# Fitting a minibinder to a TfoX domain

This site posed a problem of mixed chemistry. Aromatic rings and methionines, which favor burial, lay among lysines and arginines, which need water or polar partners, and much of the surface was made of loops. The target was a TfoX N-terminal domain-containing protein from Cystobacterineae, and the binder was a helical minibinder of 66 residues.

Target sequence: MPQMDSYTQYTLELLEPLGAVQTRFMFGGWGFSYGGRMFGLIVDGRFYLKTDELTRPAFEAAGCTQWVYDNGKGKPPVAMPYFTPPADAADDARELLPWARRAVEAAQRAAAKKKKPSGAKKAAAKKAPAAKKAPAKKKAPAAKKKTALKRS

Starting binder sequence: QDFGDLLKNPAMSGDLEDQVREIKRRIRQGASKRFIRLAIFYLYLENGLNSPEFKRAVAELEKHLQ

The two are predicted to dock like this:
Amino acid sequence: MPQMDSYTQYTLELLEPLGAVQTRFMFGGWGFSYGGRMFGLIVDGRFYLKTDELTRPAFEAAGCTQWVYDNGKGKPPVAMPYFTPPADAADDARELLPWARRAVEAAQRAAAKKKKPSGAKKAAAKKAPAAKKAPAKKKAPAAKKKTALKRS
Amino acid sequence: QDFGDLLKNPAMSGDLEDQVREIKRRIRQGASKRFIRLAIFYLYLENGLNSPEFKRAVAELEKHLQ
């Protein structure tokens, strides 16, 4: 395991009020997990918290910066659903805690969406067929017999 | 080797098996170790850490980083 740098160590200490945060060296940075689910990361020296559709507006309204992955030259960057905490929370464990809890909750919701009771799966989905309607009215209305007789 | 392009592939919107299959396809096409690290990182972001299936999938992909 690579040695943890001071910034990552400090961030972990700020997160102590969450309780059992685990860290993992992740390629290019550090991942932070709670309850076996990743909720935050440090990449390129910046700490980011997981968001989802429920929490993202709060991060955006607070002016937080989204993690944007640089795809390389000539390619559009990829915006990831991760945001810095607000600047005034970044160095204060008490202020950081609500934002970190939002991230843990977003991670929990994401994990819950992937959980499935045993029971069928890819086979049953969709109910695909929907096209049996239109037992079409037969063409009983051949009403044009008058016109047809007229023309030779 | 383009991680952003990977994320747009419909397989990455599927379940873990679909995601791993597409990542392996890119590896067979010569994806860089950087691509593989990022792809594994994305799997952690998306799938949680508690499933034996997930742990096995990640271990398999990590063999390509040797």

Every structure and outcome described here was computed, and none was measured. Each variant was made from the best design so far and compared with it.

## The middle of helix 3

The first variant carried L38M in the binder's helix 3. What Leu38 touched was unclear, because the starting design could not be placed reliably on the target. Computed binding went up sharply, and the replacement was kept. Met38 lay against the target's Trp67 and Tyr69, where its flexible, sulfur-containing side chain may have fitted the rings better than branched leucine could.

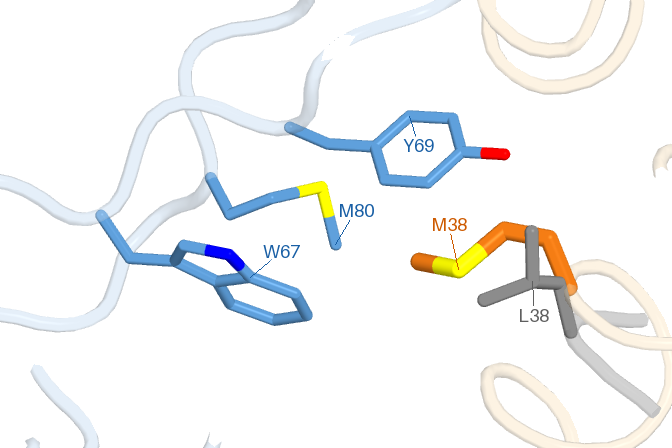
L38M is shown with target Trp67, Tyr69 and Met80, with the old side chain in gray, the new one in orange and target residues in blue. Dashes in these pictures mark polar contacts in a single prediction; only those that persist from model to model count as bonds in the text.

One turn along, F41M replaced a ring that rested on the target's Met26 and Trp67. This variant was predicted to bind more tightly and became the best design so far. Met41 kept both partners and also reached target Gly28, while binder Asn47 gained a hydrogen bond to target Lys114. A pliable chain probably followed this surface more closely than a rigid ring.

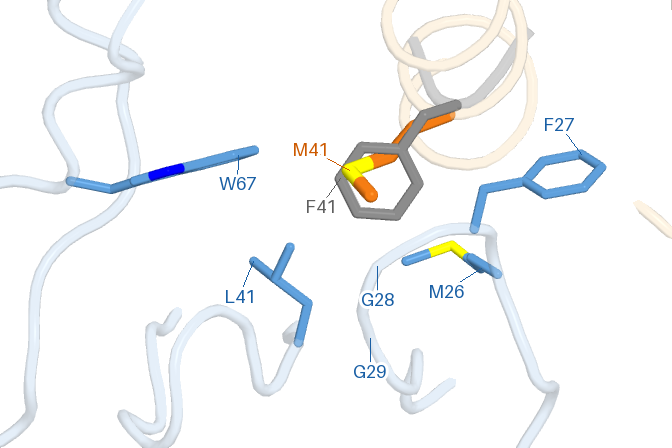
F41M is shown among target residues including Met26, Phe27, Gly28 and Trp67.

## Near the target's strands

N50Q lengthened a binder loop residue that only grazed target Gly36. Computed binding went down, so Asn50 stayed. Gln50 found no lasting partner, and two links disappeared: the salt bridge from binder Glu46 to target Lys50, and the hydrogen bond between the backbones of binder Leu49 and target Gly36. The extra methylene may have disturbed the loop and its neighbors.

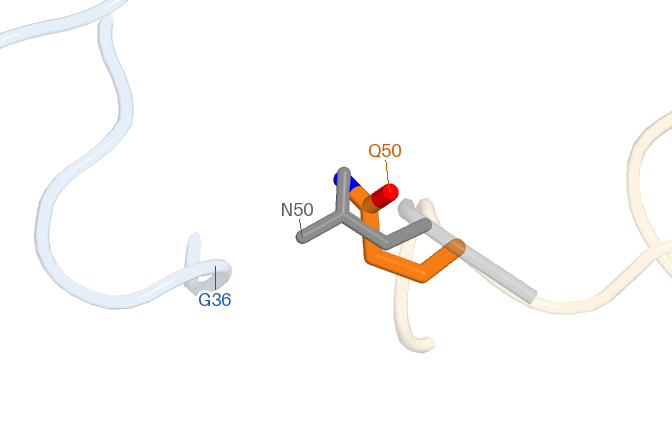
N50Q is shown beside target Gly36.

Y44W enlarged a helix 3 ring that lay against the target's Arg24 and Met26. The replacement was predicted to diminish binding and was dropped. Trp44 added target Met38 to those partners, and the backbone of binder Asn47 gained a hydrogen bond to target Arg37. However, binder Leu49 lost both its packing and its backbone bond with target Gly36, a cost that seemingly outweighed the gains.

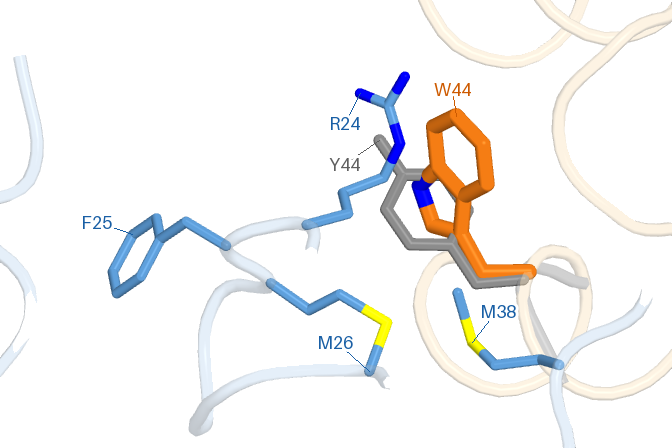
Y44W is shown with target Arg24, Phe25, Met26 and Met38.

## Around the target's Phe27, Trp67 and Met80

Y42I/E62I changed Tyr42 in helix 3, which contacted target Met80, and Glu62 in helix 4, which contacted target Phe27. The pair was predicted to destabilize the complex greatly and was discarded. Ile62 still met Phe27, but Ile42 hardly reached Met80. Binder Glu46 and Asn47 also lost their links to target Lys50 and Lys114. Removing the tyrosine ring was a plausible cause, although neither replacement was tested alone.

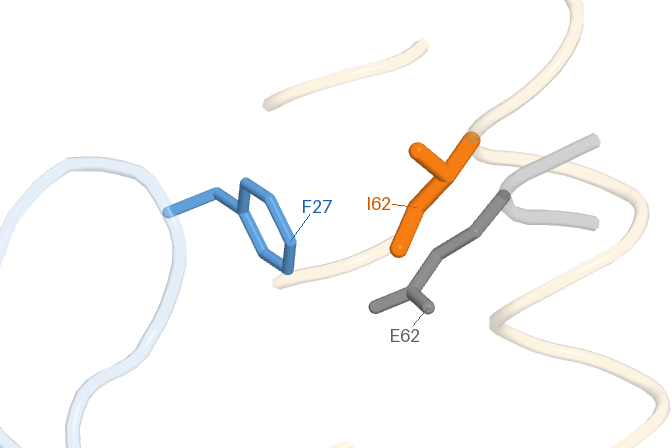
E62I is shown beside target Phe27.

L7V/E62F combined a replacement in helix 1, where Leu7 brushed target Val78 and Met80, with another at Glu62, next to target Phe27. Computed binding fell steeply, and neither was kept. Val7 had no steady contact, while Phe62 stayed on Phe27. Binder Arg34 gained a hydrogen bond to the backbone of target Asn71, but binder Phe3 left target Met80, and the same two lysine links broke. The loss could not be assigned to either replacement.

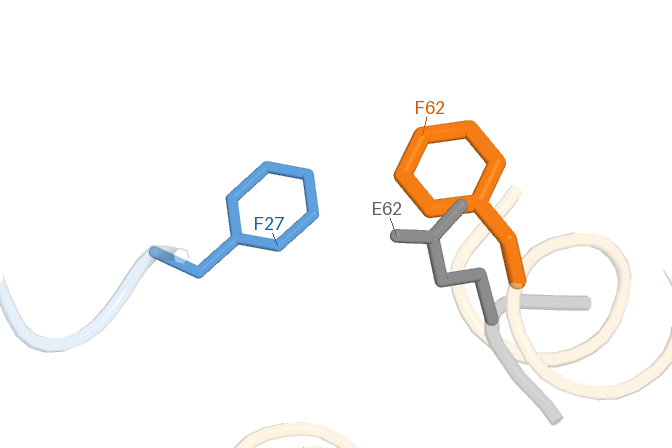
E62F is shown beside target Phe27.

M41E put a carboxylate where binder Met41 touched the target's Met26, Gly28 and Trp67. Predicted binding was essentially unchanged, and Met41 was retained. The binder shifted, with Glu41 lying against target Met26 and Phe27 and hydrogen bonding to the Phe27 backbone. Binder Phe3 traded target Asn71, Val78 and Met80 for Phe27, binder Leu7 settled on Val78, and binder Asp2 formed a salt bridge with target Lys75. Gains and losses apparently balanced.

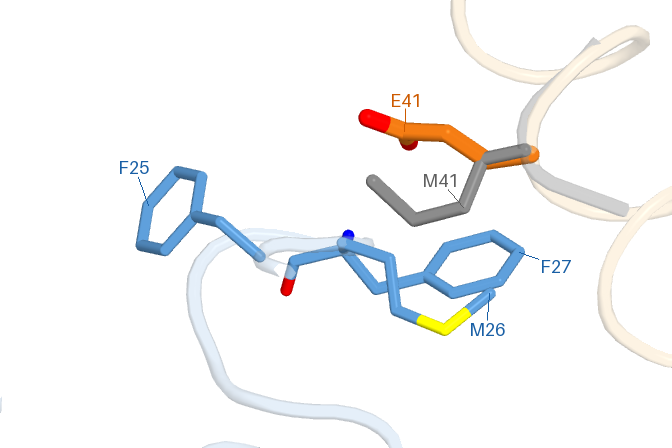
M41E is shown with target Phe25, Met26 and Phe27, with the old binder laid onto the new pose.

M38V shortened the binder methionine that by then spanned target Trp67, Tyr69 and Met80. The variant was predicted to bind much more weakly and was set aside. Val38 reached only Tyr69, and binder Leu45 and Leu49 lost their packing against target Met38 and Gly36, respectively. Together with the starting leucine, this suggested that the position needed a long, unbranched chain, and that hydrophobicity alone was insufficient.

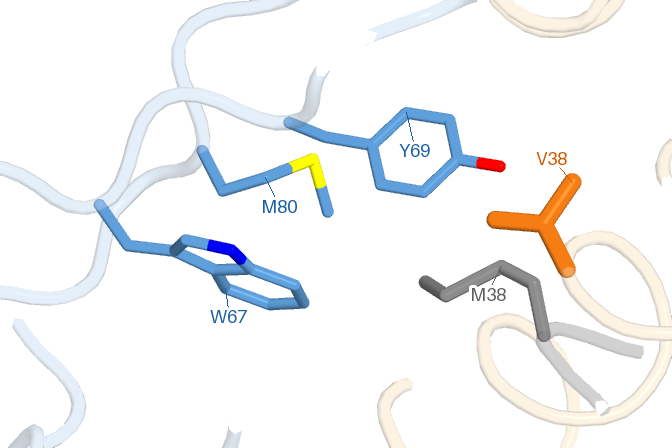
M38V is shown with target Trp67, Tyr69 and Met80.

I40Y introduced a ring where binder Ile40 leaned on target Phe27. Computed binding declined, so Ile40 remained. Tyr40 touched target Met26 as well as Phe27, but binder Leu49 moved its packing from target Gly36 to Arg24, and binder Glu46 lost its salt bridge. Accommodating the larger side chain may have displaced the end of the helix.

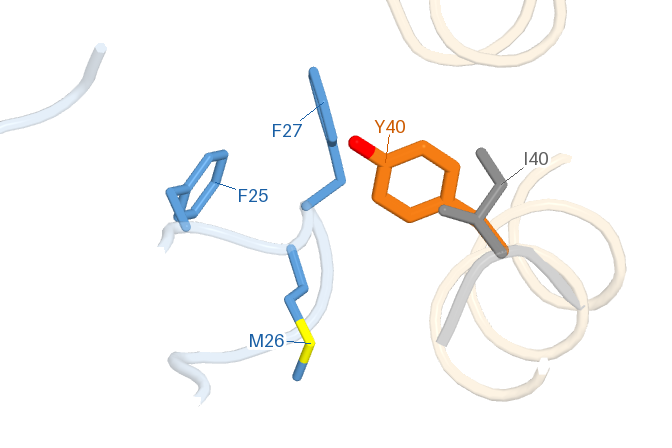
I40Y is shown with target Phe25, Met26 and Phe27, with the old binder superimposed on the new pose.

## The end of helix 3 and its loop

G48N/E62R altered binder Gly48, which lightly touched target Gly36 and Arg37, and binder Glu62, which lay against target Phe27. The pair was predicted to boost binding, and both replacements were carried forward. Each new residue kept much the same contacts, while binder Asn47 lost its hydrogen bond to target Lys114. The contacts did not explain the gain, and neither replacement could be credited alone.

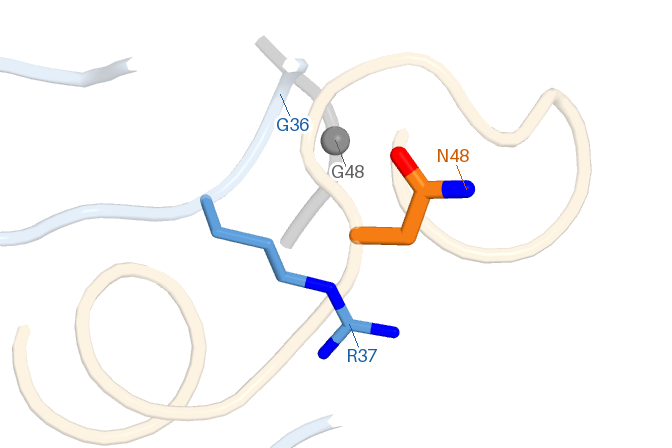
G48N is shown with target Gly36 and Arg37.

E46F replaced the binder glutamate that formed the salt bridge with target Lys50 and, through its backbone, hydrogen bonds with target Arg37 and Lys114. Computed binding dropped sharply, and the variant was rejected. Phe46 kept only the bond to Lys114, and binder Tyr42 came away from target Met80. A nonpolar ring could not answer the lysine's positive charge, which probably accounted for much of the loss.

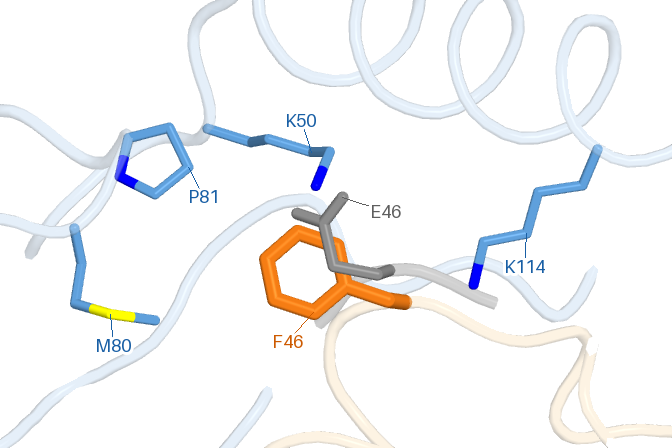
E46F is shown with target Lys50, Met80, Pro81 and Lys114.

## Helices 1 and 3 against the target's loops

F3R changed a helix 1 residue that nestled among target Tyr69, Val78 and Met80 and whose backbone hydrogen bonded to target Asn71. It was predicted to destabilize the complex severely and was not kept. Arg3 made no lasting contact. Although binder Leu7 moved onto Met80, binder Asp2, Met38 and Tyr42 lost their contacts with target Asn71, Trp67 and Met80, respectively. A charged group presumably suited this nonpolar patch poorly.

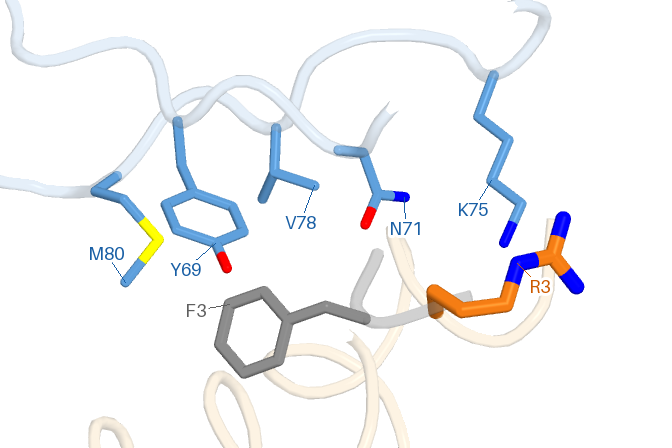
F3R is shown with target Tyr69, Asn71, Lys75, Val78 and Met80.

R37L replaced the binder's own Arg37, which lay against target Phe27. The variant was predicted to bind more weakly, so the arginine stayed. Leu37 still touched Phe27, binder Tyr44 joined it there, and binder Glu46 gained a salt bridge with target Lys114. Yet binder Phe3 lost target Asn71 and Met80, and binder Met38 lost target Trp67. The binder may have leaned toward Phe27 at the expense of more valuable contacts.

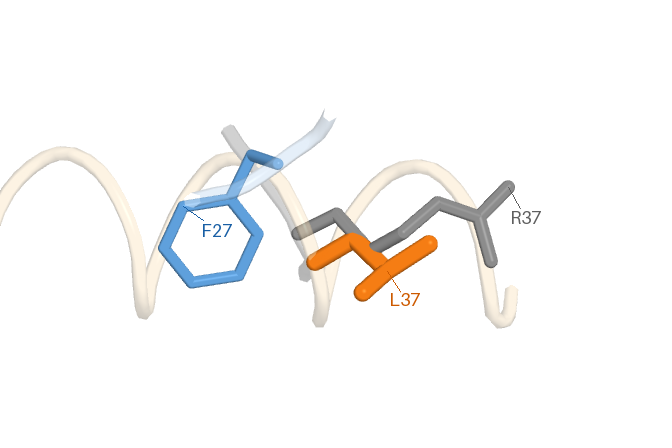
R37L is shown beside target Phe27.

Y42I/E46F removed both the binder ring on target Met80 and the glutamate linked to target Arg37, Lys50 and Lys114. Computed binding went far down, and the pair was discarded. Ile42 had no steady partner, and Phe46 held only its backbone bond to Lys114. The backbone of binder Gly4 bonded to target Asn71, but binder Asp2, Arg34 and Met38 lost contacts with target Asn71, Asp70 and Trp67, respectively. Since E46F alone had caused a large predicted loss, the contribution of Y42I remained uncertain.

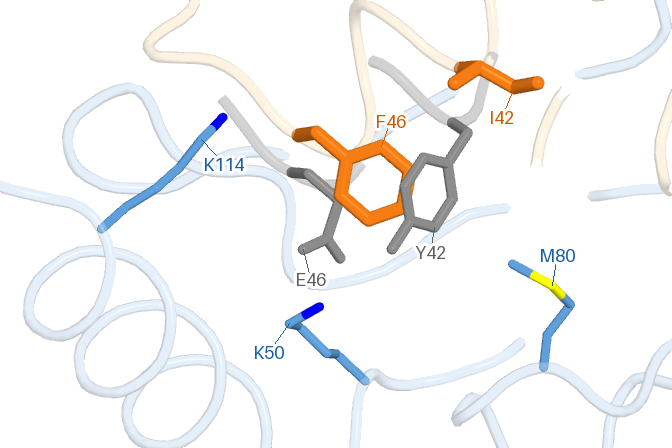
Y42I/E46F is shown with target Lys50, Met80 and Lys114.

F3N placed a small, neutral amide where binder Phe3 met target Tyr69, Val78, Met80 and Asn71. The replacement was predicted to diminish binding greatly, and Phe3 was retained. Asn3 touched only target Lys75, while binder Asp2 and Tyr42 lost Asn71 and Met80. Charged and neutral replacements had thus fared alike, pointing to the missing hydrophobic ring as the likely common cause.

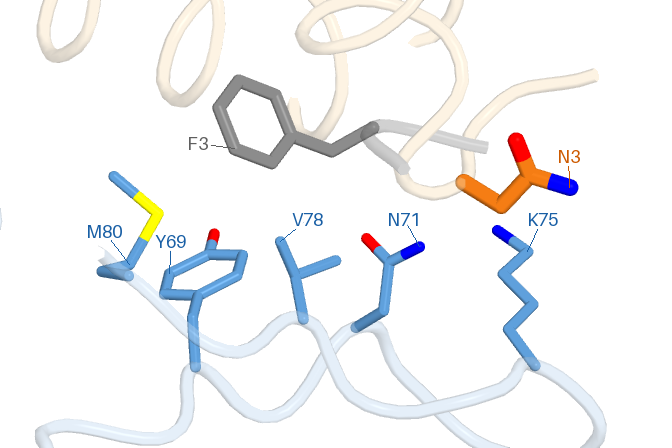
F3N is shown with target Tyr69, Asn71, Lys75, Val78 and Met80.

## Helix 4, the connecting loop and the face of helix 3

R62H exchanged the helix 4 arginine that rested against target Phe27. Computed binding stayed about level, and Arg62 was kept. His62 touched the same ring, as had every residue tried there, so this contact appeared to tolerate varied chemistry.

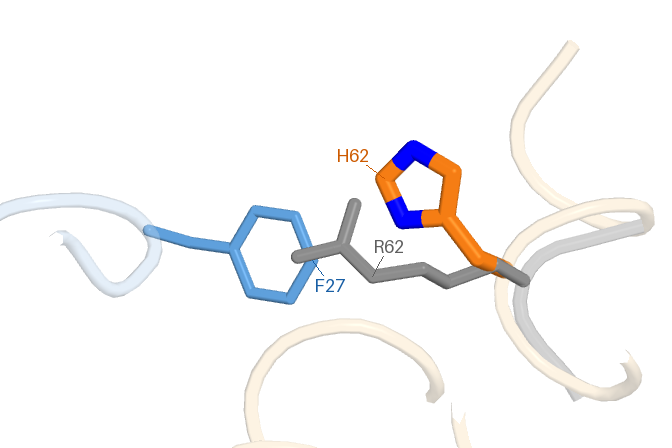
R62H is shown beside target Phe27.

N50T changed the binder loop asparagine that now skimmed target Gly35 and Gly36. The variant was predicted to bind about as tightly as the best design so far and was not adopted. Thr50 made only glancing contact with Gly36. A short polar side chain may have left the loop undisturbed where the longer glutamine had not.

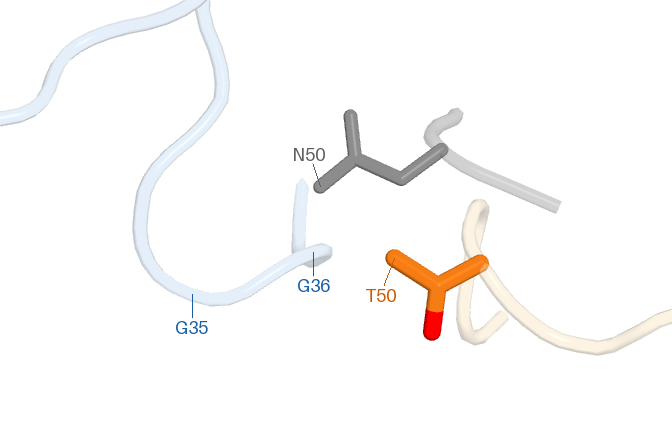
N50T is shown with target Gly35 and Gly36.

L45V trimmed a helix 3 leucine that bridged the target's Trp67 and Tyr82. It was predicted to destabilize the complex, so Leu45 stayed. Val45 reached only Tyr82. Binder Asn47 regained its bond to target Lys114, but binder Asp2 and Glu46 lost their links to target Asn71 and Lys50. Valine was probably too short to cover both rings.

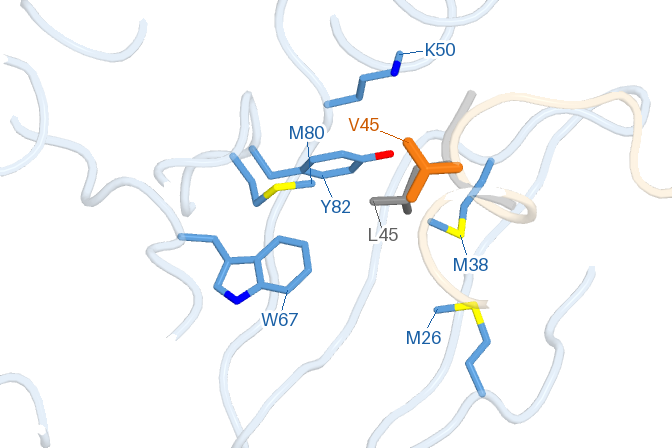
L45V is shown among target residues including Met38, Lys50, Trp67 and Tyr82.

## The interface as a whole

The best design overall carried L38M/F41M/G48N/E62R. It had a confidently modelled interface and was predicted to bind much more tightly than the starting design.

Final binder sequence: QDFGDLLKNPAMSGDLEDQVREIKRRIRQGASKRFIRMAIMYLYLENNLNSPEFKRAVAELRKHLQ

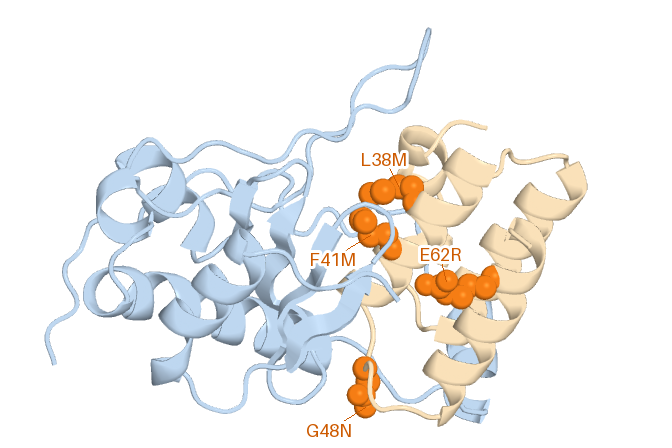
The final complex is shown with the target in pale blue, the binder in pale orange and the side chains that differ from the start as orange spheres.

The predictions favored a helix 3 whose nonpolar side chains reached well across the target's rings. Binder Met38 covered target Trp67 and Tyr69, binder Met41 covered target Met26 and Trp67, and binder Leu45 covered target Trp67 and Tyr82. Position 41 also tolerated glutamate, in a shifted pose. Two further anchors were favored: a hydrophobic ring at binder position 3, against target Tyr69, Val78 and Met80, and a carboxylate at binder position 46, paired with target Lys50. Every variant that lost this salt bridge was predicted to bind more weakly.

Around that core, the predictions favored keeping binder Arg37 and Ile40 on target Phe27, binder Tyr44 on target Arg24 and Met26, and binder Leu49 against target Gly36. Support for binder Tyr42, and for Asn48 with Arg62, came only from paired replacements, and histidine served about as well at position 62. On the binder, the predictions argued against polar side chains at position 3, valine at 38 or 45, phenylalanine at 46, and extra bulk at 40, 44 or 50. Added local contact did not raise computed binding when it pulled established packing or the salt bridge apart elsewhere.